The target is flavodoxin from Romboutsia.

Target sequence: MENKIAVIYKSKYGATKRYAGWIALKLDADLYEVSDIGKKDLKAYDTIIYGGPLYIGKIKGIKFITNNYEYIKEKNVCVFMVGMREFNDEYINFTLENNIPKEITDNIKIFYFRGKMNYQELSLKDKILMTGLRVSISNKKQSDISDDEKMILEVINKPIDYIDKKSIDILLNNVCSNNEEL

Starting binder sequence: MSDIIERLKNKPEIEKFQKEFDKYADKFVEVAKEGGEGAEEKLKELWEKILKVINDNHKYAIRYAFLKFFP

This is the structural model for those sequences.
């Protein structure tokens, strides 16, 4: 019996796409950017894996899952989100409450992976924001600069990369375990 | 534990900052891509407006950047 798997992602700066690619390769799954797949295509799959980056408290593109849930609720549904912070139960639960109805959250599997931030790779608009903040902070006395402001200054100078391929293993093990009878 | 949740509590104020910032930043990007006669002067004007928006809303601009880049 074949377990047909779709991995669907939304990505802006590449981390989510990289995790989705690794997951799809390991699971021998079909890989889609979310704009390239529609509701009718989901019928062919037994397992649906969606991945999106966190953006201002939202999981980008999550409405693809929540709007179509009635059509996929009997399938094995996994969602992964990509953030920058270390995993924290309170933070993840707060994020889920603001993105996904509770009845859906109770019936899907949730995973969290860490991404990357590189100022030089940001869009012009995102660079404008960060450069403007650097200018705004530069007028403050050193003693008045907060930890958040120091972090902003630091990331402009040095890229941060927390991407860890091993972090997908928990998702892979979960999907493989679901295919076995007990 | 509470710091990311605290930042999300100001979501309406952060969204207001975002809209005002986007108004000038989107135009800045448009002018920078088109270029042409008068573009440098327009970009200087837009940059000063962007800086004013950020300075006037410094707290929410910092929180917006954190929620955007360090989620």
């Amino acid at each position: 019996m074949e377990n047909k798997i779709a991995v669907i992602y939304k990505s802006k700066y590449g981390a989510t796409k990289r995790y989705a690619g690794w997951i799809a390769l390991k699971l021998d799954a079909d890989l889609y950017e979310v704009s390239d797949i529609g509701k009718k295509d989901l019928k062919a799959y037994d397992t649906i894996i969606y991945g999106g980056p966190l953006y201002i408290g939202k999981i980008k593109g999550i409405k693809f899952i929540t709007n179509n849930y009635e059509y996929i609720k009997e399938k094995n549904v996994c969602v992964f989100m990509v953030g920058m912070r270390e995993f924290n139960d309170e933070y993840i639960n707060f994020t889920l409450e603001n993105n996904i109805p509770k009845e859906i959250t109770d019936n899907i599997k949730i995973f969290y992976f860490r991404g990357k931030m590189n100022y030089q790779e940001l869009s012009l608009k995102d660079k404008i924001l960060m450069t403007g903040l650097r200018v705004s902070i530069s007028n403050k006395k050193q003693s008045d600069i907060s930890d958040d402001e120091k972090m902003i200054l630091e990331v402009i100078n040095k890229p941060i990369d927390y991407i860890d391929k091993k972090s997908i293993d928990i998702l892979l093990n979960n999907v493989c375990s679901n295919n076995e009878e007990l | 534990m509470s710091d990311i949740i605290e930042r999300l509590k100001n979501k309406p104020e952060i969204e207001k900052f975002q809209k005002e910032f986007d108004k000038y930043a989107d135009k800045f990007v448009e002018v920078a891509k088109e270029g042409g006669e008068g573009a440098e002067e327009k970009l200087k004007e837009l940059w000063e407006k962007i800086l004013k928006v950020i300075n006037d809303n410094h707290k929410y601009a910092i929180r917006y950047a954190f929620l955007k880049f360090f989620p």

All structures and effects on binding described here are computed predictions, not measurements.

## Variant 1

In the starting binder, R7 forms a salt bridge with target D148 near the like-charged R85, while A61 and A65 barely reach target L133. What does R7K+A61I+A65V do?

Result: Predicted affinity decreases. K7 keeps the salt bridge, and both I61 and V65 pack against target L129 and L133. The added contacts do not explain the decline, and the starting design is kept.

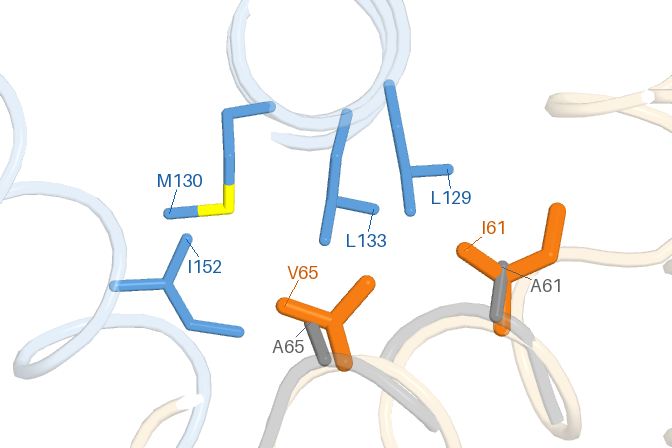
A65V and A61I beside target L129, M130, L133 and I152, with old side chains gray, new ones orange and target residues blue. In every panel, a dashed line is a polar contact in that particular model; a bond that most other predictions lack is treated as absent in the text.

## Variant 2

Binder A25 rests on target K125, A32 grazes L124, and F66 and F70 share target M151. How does A25G+A32L+F66W+F70N fare?

Result: It underperforms in silico. L32 reaches target L124 and W66 hydrogen-bonds to D148, but G25 hardly touches the target and N70 loses V155 and a backbone bond to R85. Polar asparagine probably suits this greasy patch poorly.

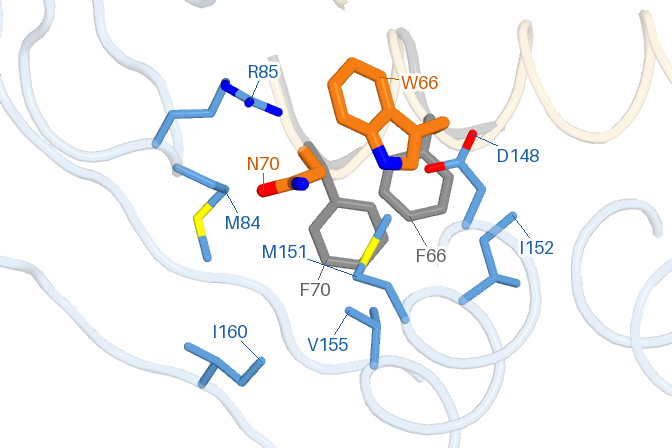
F66W and F70N with target R85, D148, M151, I152 and V155.

## Variant 3

In the binder's second helix, I54 lies against target G132 and L133, and Y64 against I56 and L129. Does I54F+Y64M help?

Result: The pair is predicted to be deleterious. M64 keeps the same partners and F54 adds target L129, while binder L51 loses G132. The larger ring may disturb neighboring packing, or methionine may replace tyrosine poorly.

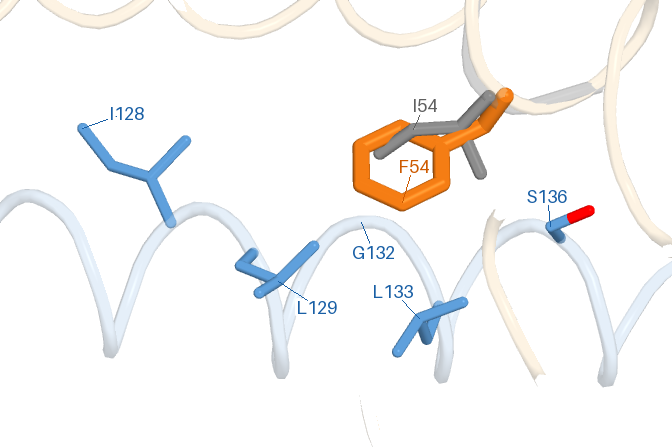
I54F with target L129, G132 and L133.

## Variant 4

Binder D22 and K68 form salt bridges with target K125 and D126, respectively. I62 packs on target L133 and E149, and Y64 on I56 and L129. What follows from D22R+I62T+Y64K+K68S?

Result: Predicted affinity decreases sharply, and the binder shifts position. S68 hydrogen-bonds to the target backbone, but both salt bridges vanish and T62 and K64 barely make contact. Losing charge pairing and hydrophobic packing together is the likely cause.

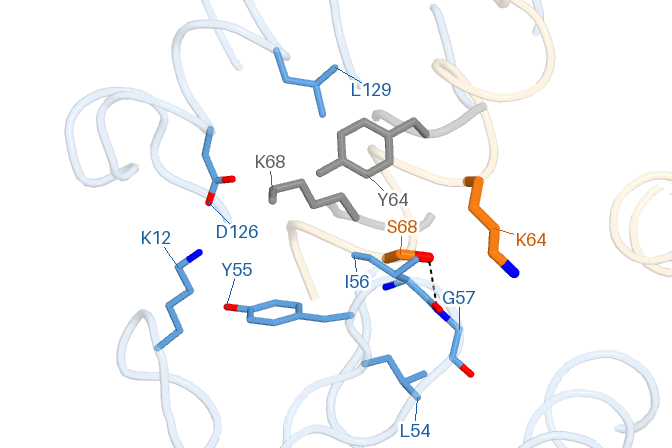
K68S and Y64K with target Y55, I56, G57, D126 and L129.

## Variant 5

Binder A65 only brushes the target, L67 contacts target I56, and F70 packs on M151 and V155. Is A65I+L67F+F70Y an improvement?

Result: This variant underperforms in silico. I65 packs against target L129, M130, L133 and I152, and F67 keeps I56. However, Y70 loses V155, and backbone bonds to target M84 and R85 disappear, suggesting that the extra bulk unsettles the binder's tail.

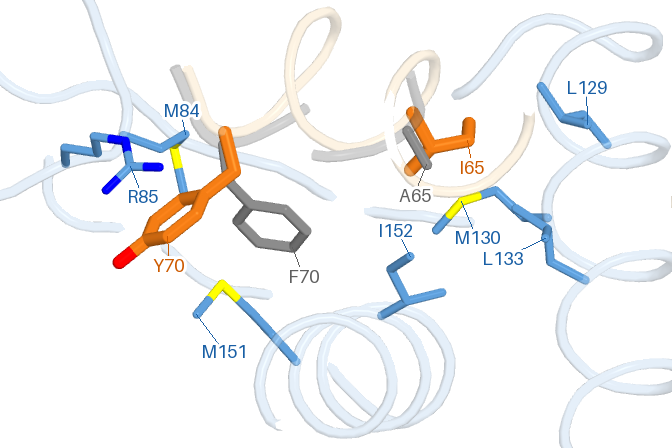
F70Y and A65I with target M84, R85, L129, M130, M151 and I152.

## Variant 6

Binder H58 hydrogen-bonds to target S136 and E149, while F69 sits among M117, L122, D126 and M130. What is the effect of H58N+F69A?

Result: Predicted affinity decreases. N58 trades target E149 for K140, and A69 abandons all four partners, touching only V155. Alanine is probably too small for this largely hydrophobic pocket.

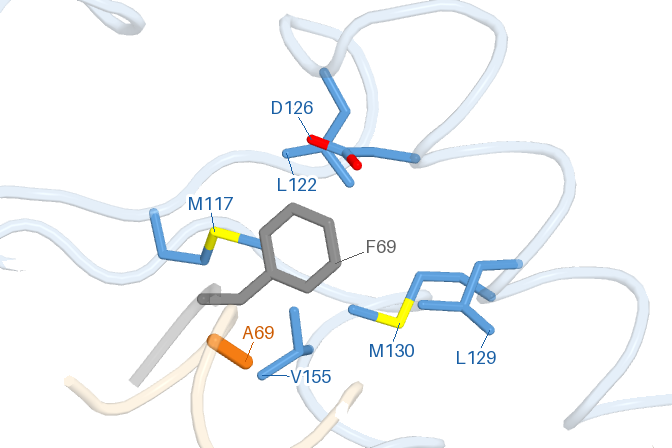
F69A with target M117, L122, D126, M130 and V155.

## Variant 7

Binder I4 packs against target R85 and Y91, and Y64 spans I56 and L129. How does I4L+Y64R compare with the best design so far?

Result: The mutations are predicted to be deleterious. L4 retains both partners, but R64 loses target L129. A charged side chain seems a poor match for two aliphatic neighbors.

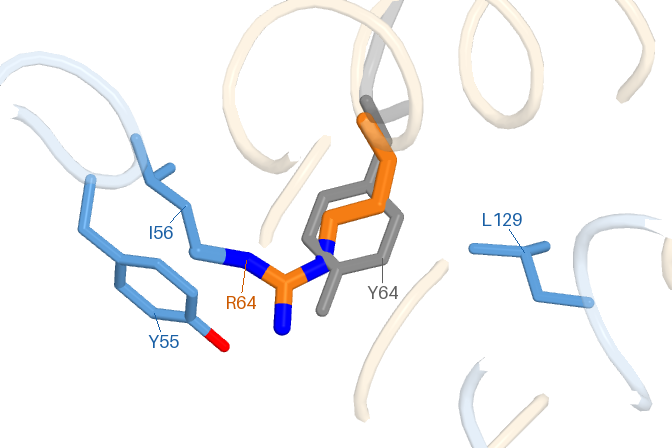
Y64R with target Y55, I56 and L129.

## Variant 8

Binder R7 pairs with target D148 but also lies near the positive R85, and H58 bonds to target S136 and E149. What happens with R7A+H58Y?

Result: Predicted affinity increases, and this becomes the best design so far. A7 has no lasting target contact. Y58 keeps the hydrogen bond to target E149 and packs on L133, S136 and I137. Broader ring packing, relief of repulsion from R85, or both could be responsible.

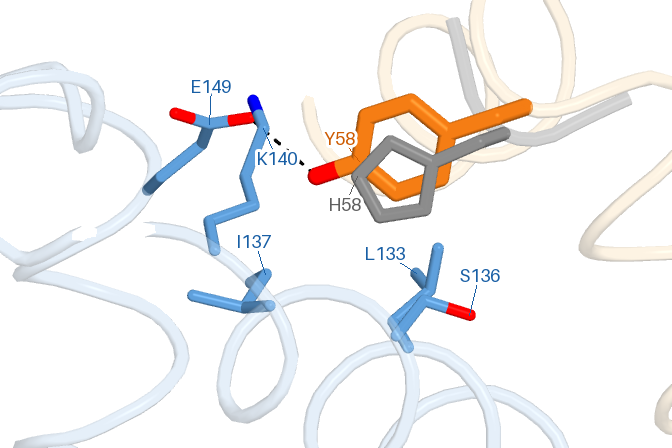
H58Y with target L133, S136, I137 and E149.

## Variant 9

Binder F21 covers target K125, I128 and L129. The terminal P71 packs on target L54 and M84 and makes backbone bonds to M84 and R85. What does F21L+P71R do?

Result: It underperforms in silico by a wide margin. L21 retains only target L129, while R71 keeps proline's contacts and adds a bond to the L54 backbone. Reduced coverage at 21 and the loss of proline's rigidity are both plausible costs.

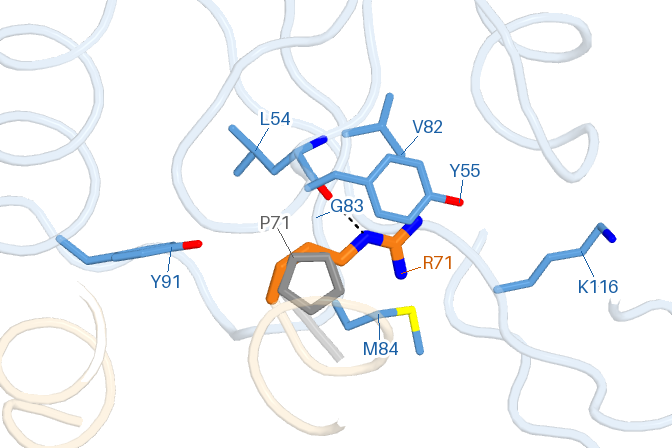
P71R with target L54, Y55, M84 and Y91.

## Variant 10

Binder I4 touches target R85 and Y91, Y64 touches I56 and L129, and K68 bonds to Y55 and D126. Does I4A+Y64W+K68R help?

Result: Predicted affinity decreases. W64 and R68 keep the old partners, but R68 comes close to the positive target K12, and A4 loses R85. Thinner packing at 4 may contribute, as may binder Y58 slipping off target L133 and I137.

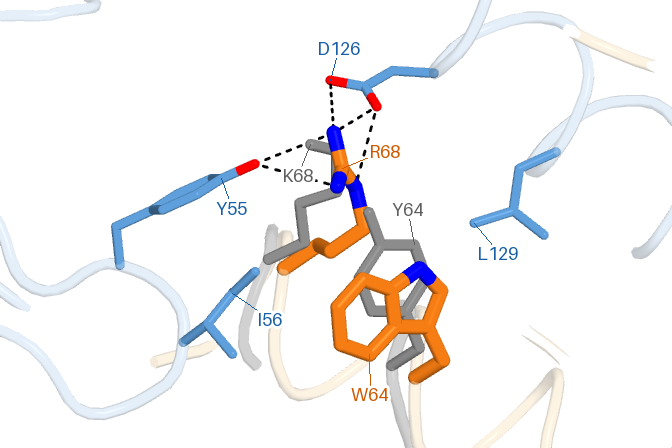
K68R and Y64W with target Y55, I56, D126 and L129.

## Variant 11

Binder D3 lies near the like-charged target D148. I5 packs on target E90 and Y91, L51 on G132 and V135, and P71 on L54 and M84. How does D3N+I5K+L51E+P71R fare?

Result: The set is predicted to be strongly deleterious. N3 barely touches the target, K5 moves to target F94, E51 loses G132, and R71 loses M84. Placing charges at three nonpolar contact sites probably outweighs any relief at position 3.

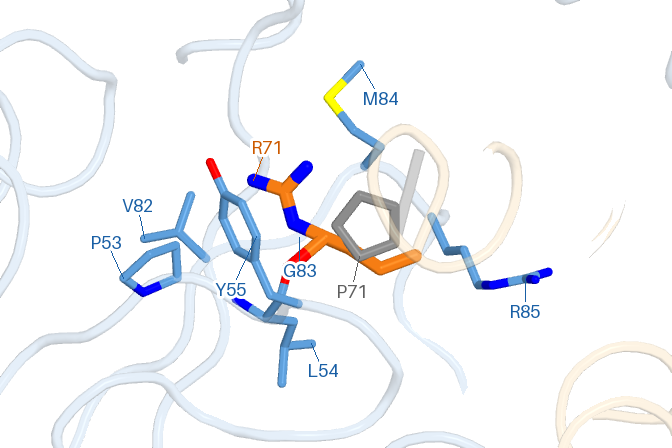
P71R with target L54, Y55, M84 and R85.

## Variant 12

Binder M1 rests on target R85, N88 and Y91, S2 has no stable partner, A65 skims L133 and I152, and F70 packs on M130, M151 and V155. What comes of M1S+S2F+A65F+F70M?

Result: This variant outperforms in silico and becomes the best design so far. S1 barely makes contact, but F2 packs on target D148 and bonds through backbone to R85 and D148. F65 reaches target M130, L133, I152 and V155, while M70 lies against M84 and V155. The ring at 65 plausibly fills vacant space, with flexible methionine adapting nearby, though no mutation is tested alone.

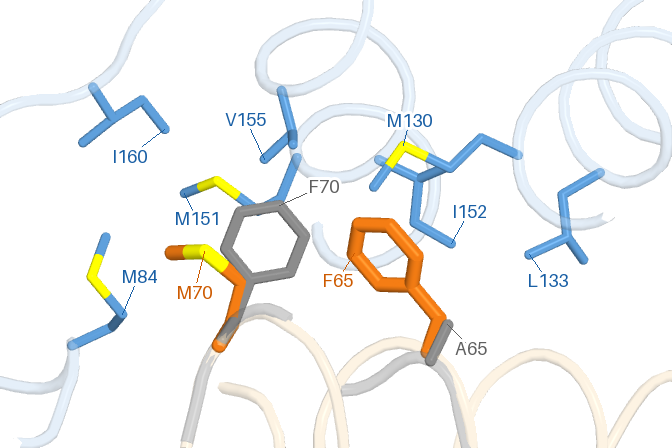
F70M and A65F with target M84, M130, L133, I152 and V155.

## Variant 13

Binder D26 forms a salt bridge with target K125, F65 occupies the M130 and I152 patch, and L67 makes a backbone bond with I56. What is predicted for D26H+F65W+L67R?

Result: Predicted affinity decreases steeply. H26 gives up the salt bridge, R67 loses the backbone bond, and W65 exchanges target M130 for L129. The two lost polar links probably matter, and tryptophan may be oversized.

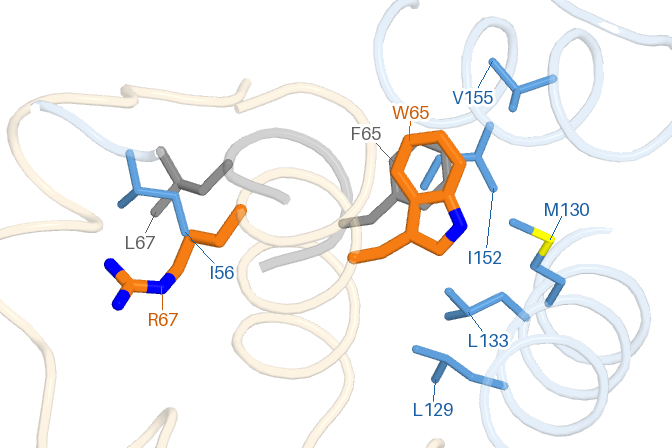
F65W and L67R with target I56, L129, M130, L133 and I152.

## Variant 14

Binder S1 grazes target D148, and I62 packs against I152. Does S1M+I62L change anything?

Result: The pair is predicted to be deleterious. M1 still hardly touches the target, L62 contacts target E149 instead of I152, and binder M70 loses V155. Isoleucine's particular shape may matter here, since leucine is just as large.

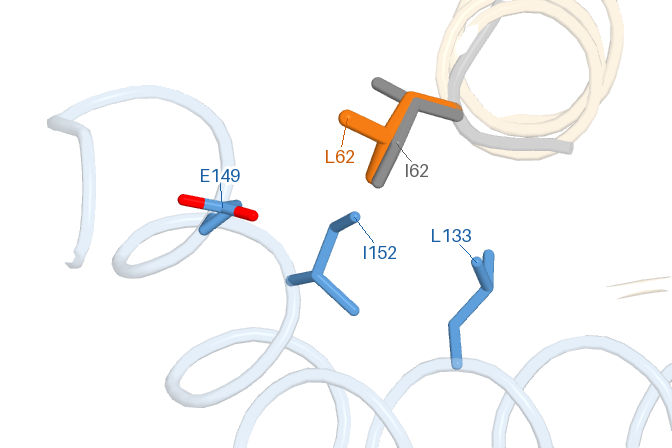
I62L with target L133, E149 and I152.

## Variant 15

Binder D22 pairs with target K125, while I62 and F65 both pack on target I152. How does D22E+I62D+F65I compare?

Result: It underperforms in silico. E22 preserves the salt bridge, but D62 puts a negative charge beside target E149, and I65 swaps V155 for L129. Repulsion and the loss of the ring are likely contributors.

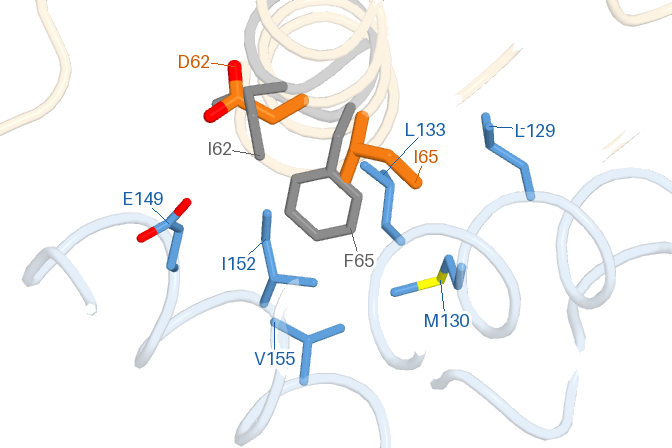
F65I and I62D with target L129, M130, E149, I152 and V155.

## Variant 16

Binder I5 packs on target E90, Y91 and F94, I50 on I128, and P71 on L54 and M84. What does I5A+I50Y+P71A do?

Result: Predicted affinity decreases markedly. A5 keeps only target F94, and Y50 holds I128 while binder W47 loses it. A71 retains the backbone bonds without the packing, so those bonds alone seem insufficient. All three variants that replace P71 fare far worse, though each carries other mutations.

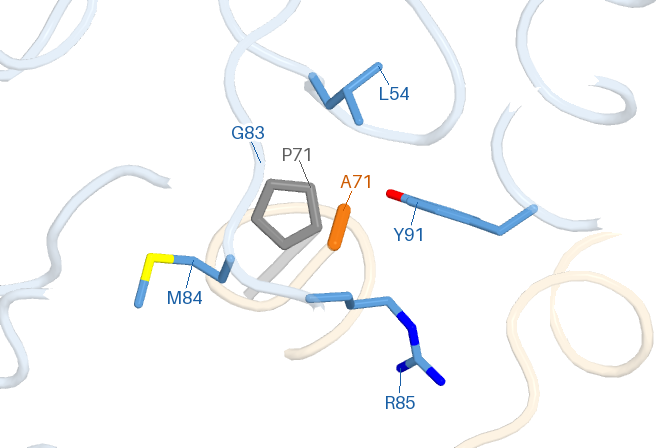
P71A with target L54, M84 and R85.

## Variant 17

Four binder phenylalanines meet the target: F2 at D148, F65 and F66 around I152, and F69 among M117, L122, D126 and M130. What follows from F2N+F65V+F66N+F69N?

Result: The combination is predicted to be severely deleterious. N2 and N69 make only glancing contact, V65 loses target V155, and N66 bonds to R85 and D148 but leaves M151 and I152. The new hydrogen bonds apparently cannot replace so much hydrophobic packing.

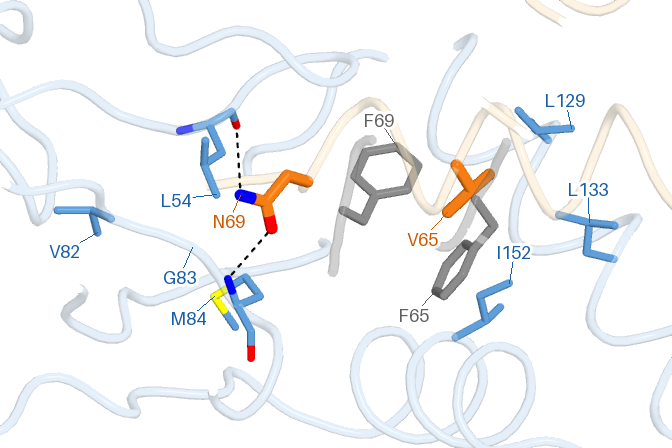
F69N and F65V with target G83, M84, L129, L133 and I152.

## Variant 18

Binder K11 bonds to the backbone of target I56 but sits near the positive K58. F66 packs on target D148, M151 and I152, and F69 occupies the M117 pocket. How does K11L+F66Y+F69L fare?

Result: Predicted affinity increases, giving a new best design so far. L11 barely touches target I56, losing both the bond and the repulsion. Y66 keeps its packing and adds a hydrogen bond to the D148 backbone, and L69 retains all four pocket partners. The gain may come from better polar interactions with hydrophobic packing largely preserved.

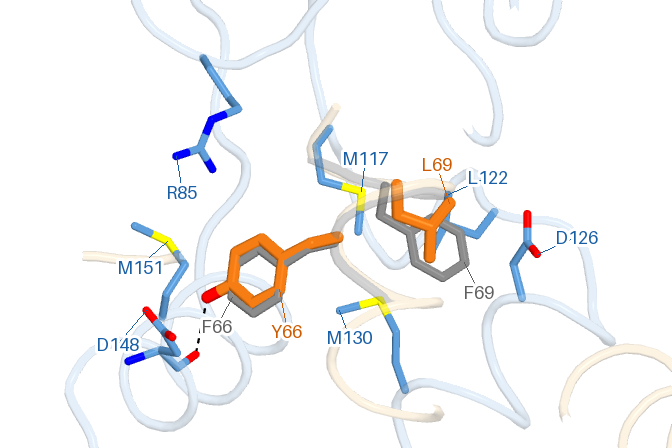
F69L and F66Y with target M117, L122, D126, M130, D148 and M151.

## What the predictions favor

The best design overall is variant 18, which also carries the mutations of variants 8 and 12. It far outperforms the starting design in silico, with a confidently predicted interface.

Final binder sequence: SFDIIEALKNLPEIEKFQKEFDKYADKFVEVAKEGGEGAEEKLKELWEKILKVINDNYKYAIRYFYLKLMP

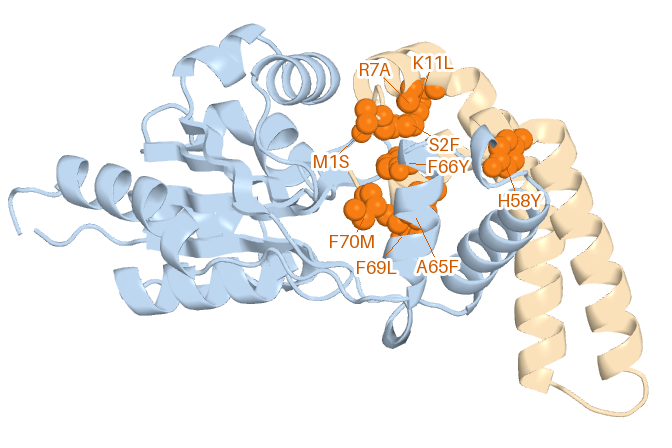
The final complex, with the target pale blue, the binder pale orange and side chains that differ from the start shown as orange spheres.

The predictions favor a hydrophobic core built on the end of the binder's second helix and its tail. Binder I62 and F65 cover target L133, M130 and I152, L69 fills the pocket by M117 and L122, M70 meets M84 and V155, and P71 combines packing with backbone bonds. Shape appears to matter: at 65, phenylalanine features in an improved design, while valine, isoleucine and tryptophan do not. Tyrosine suits binder positions 58 and 66, where it can both pack and hydrogen-bond, and is also favored at 64, between target I56 and L129.

Around this core, the favored design keeps binder F21 and W47 on target I128, L51 on V135, and I4 and I5 on Y91. Acids at binder positions 22 and 26 pair with target K125, and lysine at 68 pairs with D126.

The predictions argue against replacing P71, shrinking the hydrophobic anchors to alanine or asparagine, introducing charge at 5, 51, 62 or 64, and breaking the salt bridges to target K125 and D126. Because every variant combines mutations, these preferences are inferences, and more contacts alone do not ensure higher predicted affinity.